Biochemist: This site on small ribosomal subunit protein bS6 mixes hydrophobic side chains on its strands with arginines, lysines and acidic residues. How does an antibody Fv cover the greasy surface while accommodating those charges?

The target sequence is: MTKRRKKLKNYEVLTVFKASLDADEIDKNLSKIEENVNKFEGKIVKVEKIGRKKLAYDIQKFSDGYFVNQIVALPAEKVKEFRRMLKLNDNILRIMLLDITEKAAV

The starting Fv is: VH: QVQLQQSGPGLVKPSQTLSLTCAISGDSILALFPTLNWIRQSPSRGLEWLGRILVIGLPRNDYALSVKSRITINPDTSKNQFSLQLNSVTPEDTAVYYCARILLDIDEFESIWGQGTLVTVSS VL: DIQMTQSPSSLSASVGDRVTITCRASQTVDEFLAWYQQKPGKAPKLLIYAADTLESGVPSRFSGSGSGTDFTLTISSLQPEDFATYYCQQYNGYFTFGQGTKVEIK

Folding the sequences together gives this model.
């Protein structure tokens, strides 16, 4: 019986990291995210370091955050584990995760 | 608390552009992870999501396939507002138009709507 | 392109009745399903999100259940203020609404 090949979906992941992280710590966190995505048989399609921005209100005593947007290709059945991994990361203040497989035009 | 107030004309002629504005009070348009949406409602189509803008980081727009060739949603962060433009309208675009702020944090959900604006497309 | 189908399209009920409304998605939306109440001339009001989480200030007679493709809104004992139209909305990616269910007084 032929095994069904995994279909990857594209997700937009916007993360806000604690402003206390320096550049090396940001890169370490992004590398860990990539390691887990590869483990889930996905791939990082795009990474955009947006940078530090002032928050409209404090989150966990932080008035600023470091914003990173990523496009991540994952098997749909692995997305729940990916969300959980992101939620358990103490360095991340907030996460937005959207299925963009059929992306609308600007 | 957070309130959305809509403004714009209620009558638009066919082939012209429908334009509406939504003003946000009680919070910044730049609050974390809001999507700023336009939704319309008619007897024949029910509630129909038209599109959204994300204003945090690099602004981007997601539009419904049914209208994406005709729609533009723009922020105005200096006025804490965002707008809808829908080009080349026909009578089928007659509806009540709502703006809505919908928060998409993986753990939370917020859905706050404006009061609605009836827009009639007629000669 | 996720279509949401509500059932029934309308129903008549008496005060005190148990009311059940269903919503079916054309593909999985996981738990990302919201329920709204709409009264004539008013915007939709959020009742439930994440399939089963009651919004603050919403009476406990409202409850939601389901995941994946099949979802249910239940009103355990219908009150006079509950005569309205109810909508489901999926938010797993883009947004799609059900066609609505009108609950009328018998």
């Amino acid at each position: 019986m032929t095994k069904r090949r995994k279909k990857l979906k594209n997700y937009e992941v916007l993360t806000v990291f604690k402003a206390s992280l320096d550049a090396d710590e940001i890169d370490k966190n992004l590398s860990k995210i990539e390691e887990n995505v590869n483990k889930f048989e996905g791939k990082i399609v795009k990474v955009e370091k947006i940078g530090r921005k002032k928050l409209a209100y404090d989150i966990q005593k932080f008035s600023d955050g470091y914003f990173v947007n990523q496009i991540v290709a994952l098997p749909a059945e692995k997305v729940k584990e990916f969300r959980r991994m992101l939620k358990l990361n103490d360095n991340i203040l907030r996460i937005m995760l959207l299925d963009i497989t059929e992306k609308a035009a600007v | 608390q957070v309130q959305l107030q809509q403004s714009g004309p209620g009558l638009v002629k066919p082939s012209q552009t429908l334009s509406l504005t939504c003003a946000i009070s009680g919070d910044s348009i730049l609050a974390l992870f809001p999507t700023l949406n336009w939704i319309r409602q008619s007897p024949s189509r029910g509630l129909e999501w038209l599109g959204r803008i994300l204003v945090i980081g690099l602004p981007r727009n997601d539009y419904a396939l049914s209208v994406k060739s005709r729609i533009t949603i723009n922020p105005d962060t200096s006025k804490n507002q965002f707008s809808l433009q829908l080009n080349s309208v026909t009578p089928e675009d007659t509806a009540v138009y709502y703006c809505a702020r919908i928060l998409l944090d993986i753990d939370e959900f917020e859905s706050i709507w404006g009061q609605g604006t009836l827009v009639t497309v007629s000669s | 392109d996720i279509q949401m189908t509500q059932s029934p399209s309308s129903l008549s009920a008496s005060v005190g009745d148990r009311v059940t409304i269903t919503c079916r998605a054309s593909q999985t939306v996981d738990e990302f399903l919201a329920w709204y109440q709409q009264k004539p001339g008013k915007a939709p009001k959020l009742l439930i999100y994440a399939a089963d989480t009651l919004e603050s200030g919403v009476p406990s007679r409202f409850s939601g259940s389901g995941s994946g493709t099949d979802f249910t809104l239940t009103i355990s004992s219908l009150q006079p203020e509950d005569f309205a139209t109810y909508y489901c909305q999926q938010y797993n990616g883009y947004f799609t609404f059900g066609q609505g269910t009108k609950v009328e007084i018998k």

Structural biologist: The structures and binding changes here are all computed predictions, not laboratory measurements. H: marks the binder's heavy chain and L: its light chain, each numbered sequentially, and target residues have no prefix. At the start, H:F33 lies across the hydrophobic strands, while H:D105, H:D107 and L:D30 form salt bridges with R94, K87 and R83, respectively.

Biochemist: Assume H:I106L is introduced in CDR-H3. Is binding predicted to drop?

Structural biologist: No, it's predicted to stay level. Like isoleucine, leucine rests against K87 and I95 and makes a backbone hydrogen bond with I95. It also reaches R83, and H:L104 meets M96, without evident benefit. The starting Fv remains the running best.

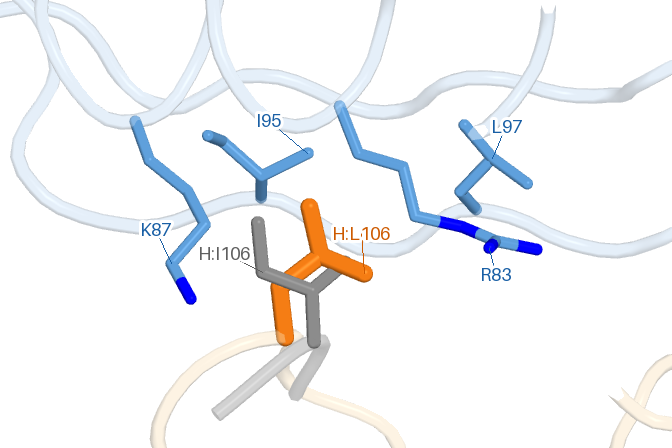
H:I106L is shown with the old side chain in gray, the new one in orange, and target residues R83, K87, I95 and L97 in blue. These views use one predicted model apiece and draw its polar contacts as dashes; the text goes by what most predictions agree on, which may be fewer bonds.

Biochemist: What's the binding verdict on H:L58I, in CDR-H2?

Structural biologist: Indifferent: no real change is predicted. Leucine only grazes E48 and I50, whereas isoleucine settles against N69. Moving the branch seems to exchange one minor contact for another, so leucine stays.

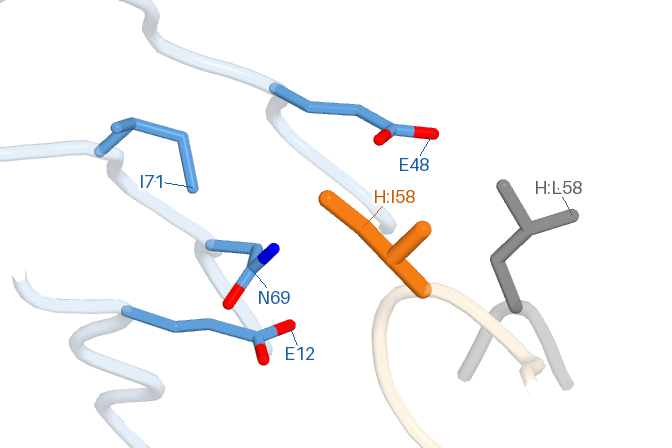
H:L58I is shown with target residues E12, E48, N69 and I71.

Biochemist: Describe the change in predicted affinity from H:E108Y, in CDR-H3.

Structural biologist: Predicted affinity holds steady. Glutamate's salt bridge with R94 gives way to a glancing tyrosine contact, and H:L54 leaves M96. That bridge may be dispensable because H:D105 also pairs with R94. The replacement isn't kept.

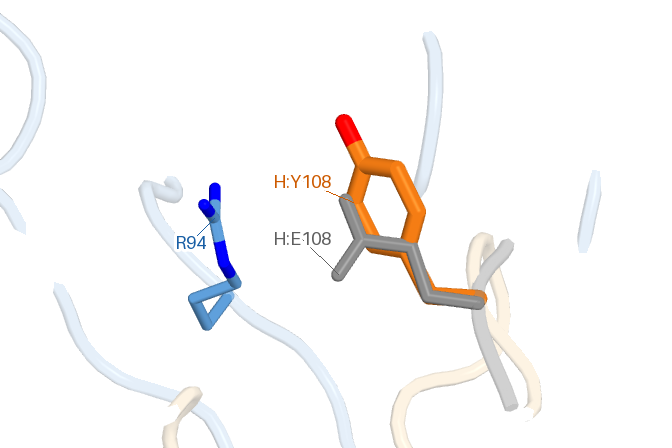
H:E108Y is shown beside target residue R94.

Biochemist: Is the CDR-H2 charge reversal H:R60E harmful or helpful?

Structural biologist: Neither, according to the prediction. Arginine pairs with E12, while glutamate pairs with K103 instead. H:L58 moves against E12, and H:D105 loses its bridge to R94. With both charges nearby on the target, either sign apparently finds a partner. Arginine stays.

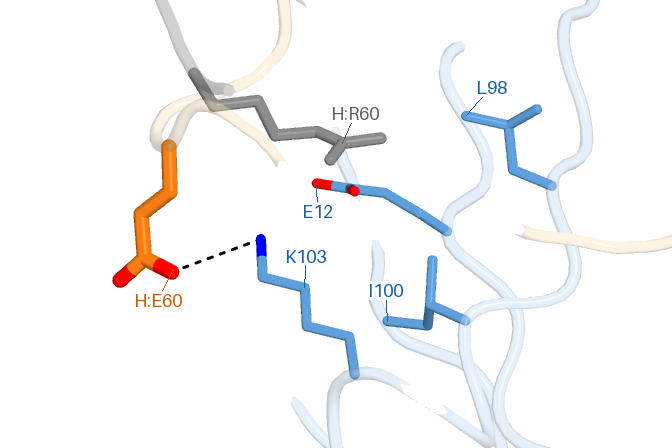
H:R60E is shown with target residues E12, L98, I100 and K103.

Biochemist: Is the L:N92L design, in CDR-L3, worth synthesizing if my goal is tighter binding?

Structural biologist: Yes, likely worth it: predicted binding is far stronger. Asparagine hardly reaches R83 and D99. Leucine nestles against Y11 and D99, its backbone hydrogen-bonds to that of D99, and H:L104 gains contact with M96. I infer that nonpolar contact with the tyrosine ring helps seat the loop for backbone pairing. This becomes the running best.

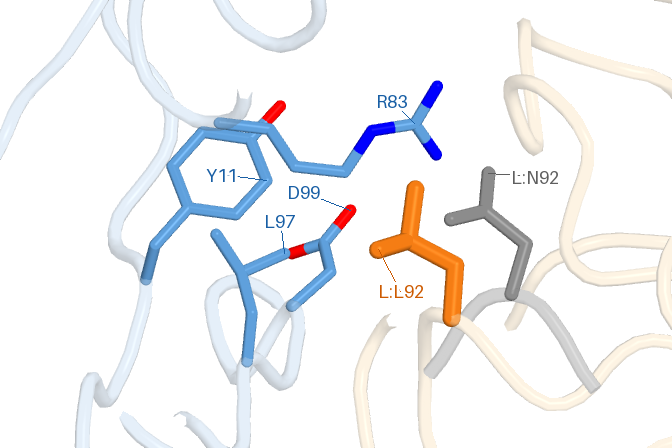
L:N92L is shown with target residues Y11, R83, L97 and D99.

Biochemist: Is binding lost with L:L92R at that same position?

Structural biologist: Yes, predicted binding declines sharply. Arginine hydrogen-bonds to Y11, but gives up leucine's packing and the backbone bond with D99. It also brings positive charge close to R83, so repulsion probably compounds those losses. The running best keeps leucine.

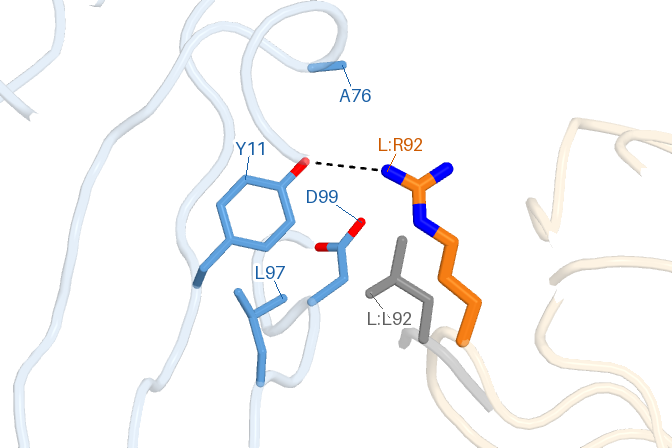
L:L92R is shown with target residues Y11, A76, L97 and D99.

Biochemist: Assume H:F33G is introduced in CDR-H1. Is binding predicted to drop?

Structural biologist: Yes, it's predicted to drop steeply. The phenyl ring spans L14, V16, R94, I95 and M96, whereas glycine merely brushes L14, F67 and M96. H:L32 trades R94 for K53, H:L103 meets Y57, and H:D105 leans on R94, but these shifts apparently can't make up for uncovering the hydrophobic patch. Phenylalanine stays.

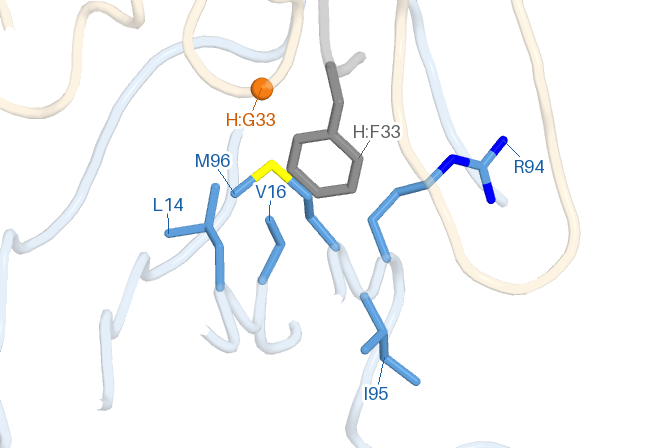
H:F33G is shown with target residues L14, V16, R94, I95 and M96.

Biochemist: What's the binding verdict on H:L104Q, in CDR-H3?

Structural biologist: Unfavorable: weaker predicted binding. In the running best, leucine touches M96 and L98, and glutamine keeps only M96. L:Y94 picks up L98, but H:L32 loses R94 and H:F33 loses I95. A polar amide probably suits these nonpolar neighbors poorly, and the design is set aside.

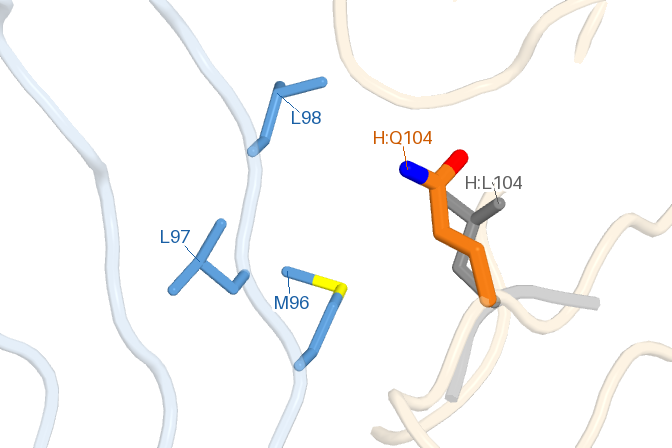
H:L104Q is shown with target residues M96, L97 and L98.

Biochemist: Describe the change in predicted affinity from H:L104S.

Structural biologist: Predicted affinity falls. Serine loses L98 and scarcely reaches M96. Again L:Y94 takes up L98 while H:L32 leaves R94. Both a longer and a shorter polar side chain fall short, which suggests that leucine's hydrophobic surface matters. Leucine is retained.

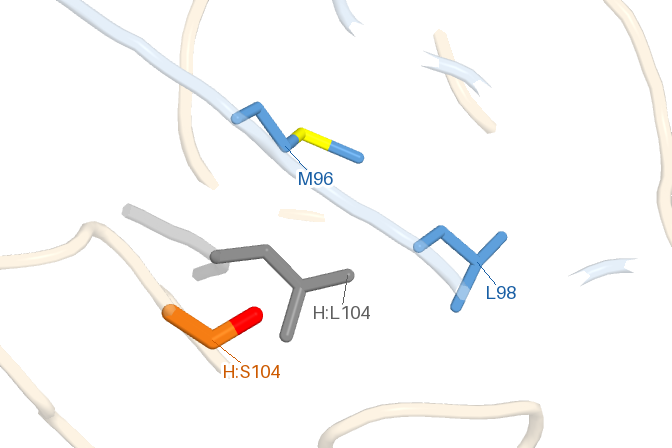
H:L104S is shown with target residues M96 and L98.

Biochemist: Is H:F33Y harmful or helpful?

Structural biologist: Harmful to predicted binding, apparently. Tyrosine keeps R94 but loses phenylalanine's close contacts with L14, V16, I95 and M96. Burying a hydroxyl without a partner is costly, which may explain why the ring no longer sits on that patch. The running best is unchanged.

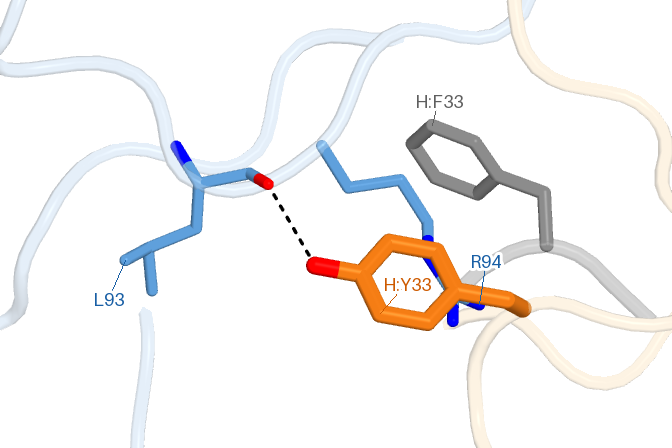
H:F33Y is shown with target residues L93 and R94, with the old binder laid onto the new pose.

Biochemist: Is the H:G57P design, in CDR-H2, worth synthesizing for tighter binding?

Structural biologist: Yes, probably, since predicted binding improves. Glycine only skims I50, K53 and F67, while proline's ring fits against L14, I50 and F67. It supplies nonpolar surface where there is no side chain to begin with, and it may also steady the loop. It joins L:N92L in the running best.

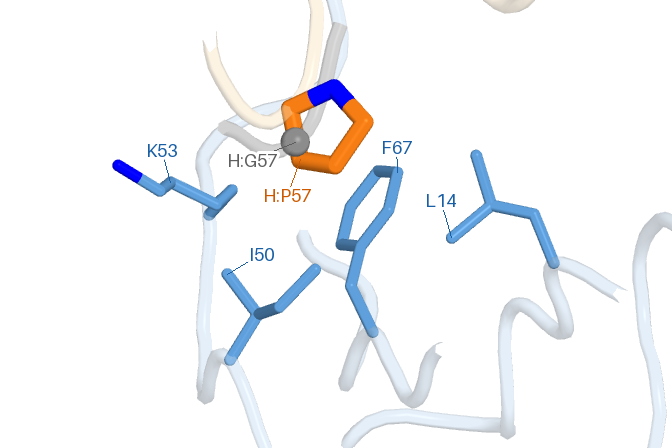
H:G57P is shown with target residues L14, I50, K53 and F67.

Biochemist: Is binding lost with H:F33M?

Structural biologist: No, it's predicted to be preserved. Methionine still covers L14, V16, R94 and M96, though it loses I95 and H:L32 loses V16. Taken with glycine and tyrosine, this suggests that the position needs nonpolar bulk, which needn't be aromatic. With no clear gain, phenylalanine stays.

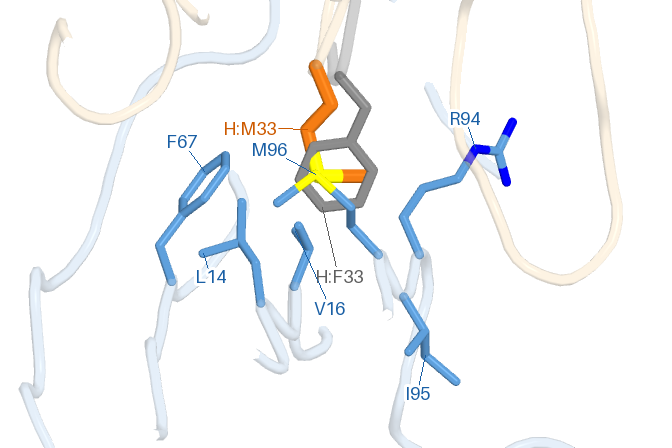
H:F33M is shown with target residues L14, V16, F67, R94, I95 and M96.

Biochemist: Assume H:P34I is introduced in CDR-H1. Is binding predicted to drop?

Structural biologist: No, it's predicted to rise. Neither residue makes lasting contact with the target, and elsewhere H:L32 loses I59 and H:I56 loses F67, so the contacts don't explain the gain. Removing proline might relax the backbone beside H:F33, but that's conjecture. The replacement is carried into the running best.

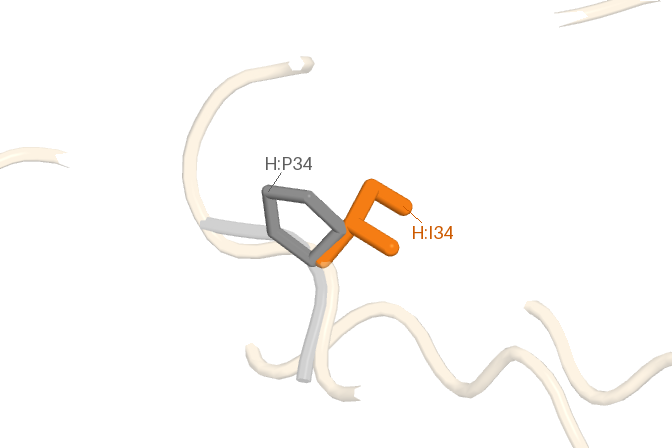
H:P34I is shown with no target residue close enough to be drawn.

Biochemist: What's the binding verdict on H:L32S, in the same loop?

Structural biologist: Indifferent: no real change is expected. Leucine touches V16, F67 and R94, and serine keeps only F67. H:I56 gains L14, N69 and M96, while H:P57 loses L14 and H:L58 loses I50. That rearrangement of CDR-H2 may offset the smaller side chain. Leucine stays.

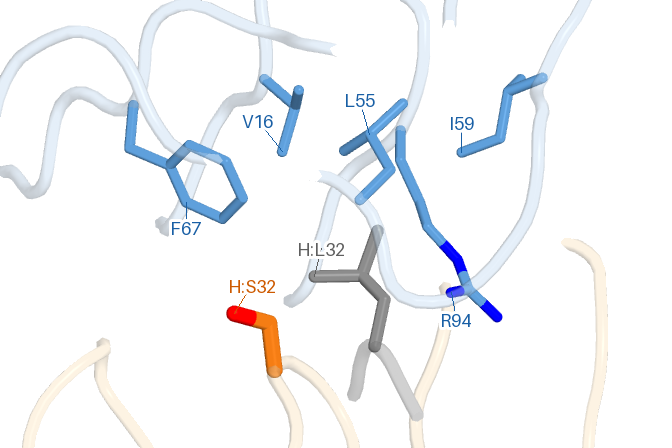
H:L32S is shown with target residues V16, L55, I59, F67 and R94.

Biochemist: Describe the change in predicted affinity from H:E108Y on the current running best.

Structural biologist: Predicted affinity holds steady again. Here glutamate has no persistent target contact to lose, and tyrosine only grazes R94. The position seems peripheral in both backgrounds, and glutamate is retained.

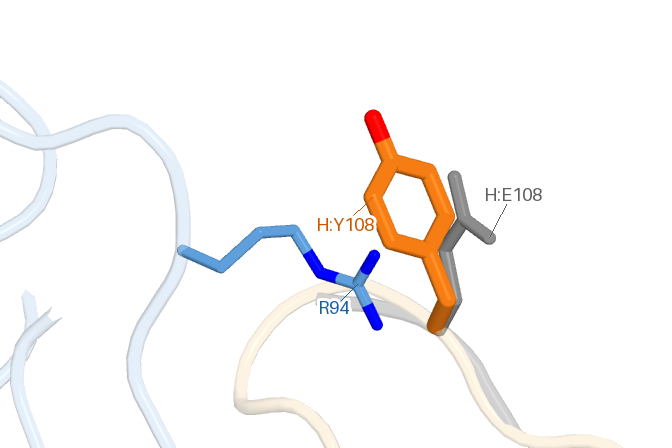
H:E108Y is shown near target residue R94.

Biochemist: Is H:L104W harmful or helpful?

Structural biologist: Harmful, the prediction says. Tryptophan keeps leucine's contact with M96 and adds L97, while L:Y94 gains L98, so the contacts alone don't account for the decline. Alongside glutamine and serine, it suggests that size and shape matter here as well as hydrophobicity. Leucine stays.

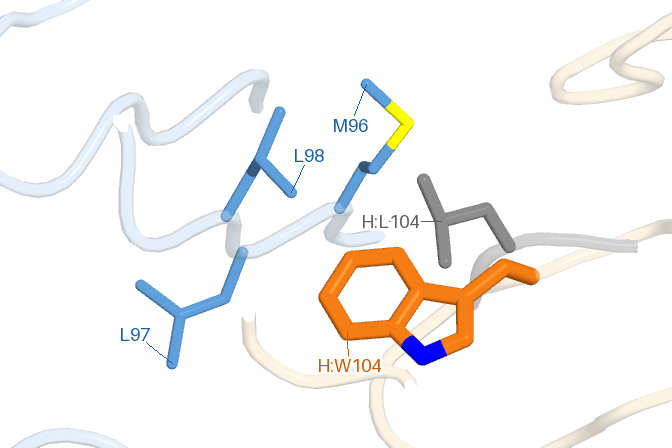
H:L104W is shown with target residues M96, L97 and L98.

Biochemist: Is H:I106L worth synthesizing in this background if I want tighter binding?

Structural biologist: Probably not; predicted binding looks unchanged. Leucine preserves the contacts with R83, K87 and I95, including the backbone bond, but both it and L:L92 lose touch with L97. Either isomer seems able to hold the loop against the strand, and isoleucine remains.

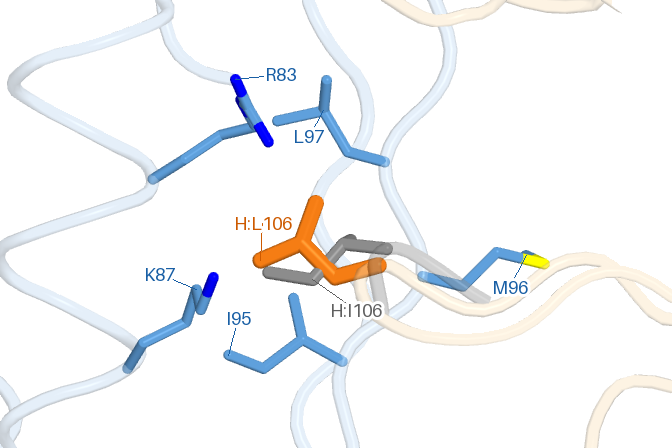
H:I106L is shown with target residues R83, K87, I95, M96 and L97.

Biochemist: Which design is best overall?

Structural biologist: The one carrying L:N92L, H:G57P and H:P34I. It is predicted to bind far better than the starting Fv, and its interface is modelled with confidence.

Its sequence is: VH: QVQLQQSGPGLVKPSQTLSLTCAISGDSILALFITLNWIRQSPSRGLEWLGRILVIPLPRNDYALSVKSRITINPDTSKNQFSLQLNSVTPEDTAVYYCARILLDIDEFESIWGQGTLVTVSS VL: DIQMTQSPSSLSASVGDRVTITCRASQTVDEFLAWYQQKPGKAPKLLIYAADTLESGVPSRFSGSGSGTDFTLTISSLQPEDFATYYCQQYLGYFTFGQGTKVEIK

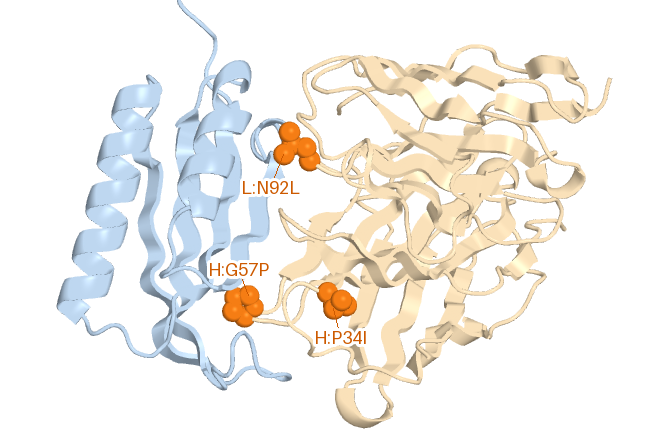
The whole final complex is shown with the target in pale blue, the binder in pale orange, and the side chains that differ from the start as orange spheres.

Biochemist: So what does this target want from a binder?

Structural biologist: The predictions favor well-fitted nonpolar side chains across its strands. That means phenylalanine or methionine at H:33 over L14, V16 and M96, proline at H:57 against I50 and F67, leucine at H:104 on M96, and leucine at L:92 beside Y11. Backbone hydrogen bonds accompany that packing, from L:L92 to D99 and from isoleucine or leucine at H:106 to I95. Isoleucine is also favored over proline at H:34, presumably for an indirect reason.

Around that core, the modelled complex matches charges: H:D105 with R94, H:D107 with K87, L:D30 and L:E31 with R83, and H:D62 with K103. No replacement tests those acids, so their individual worth is unknown. H:32, H:58, H:60 and H:108 tolerate the replacements tried.

The predictions argue against glycine or tyrosine at H:33, polar or very bulky side chains at H:104, and arginine at L:92, where its charge lies close to R83.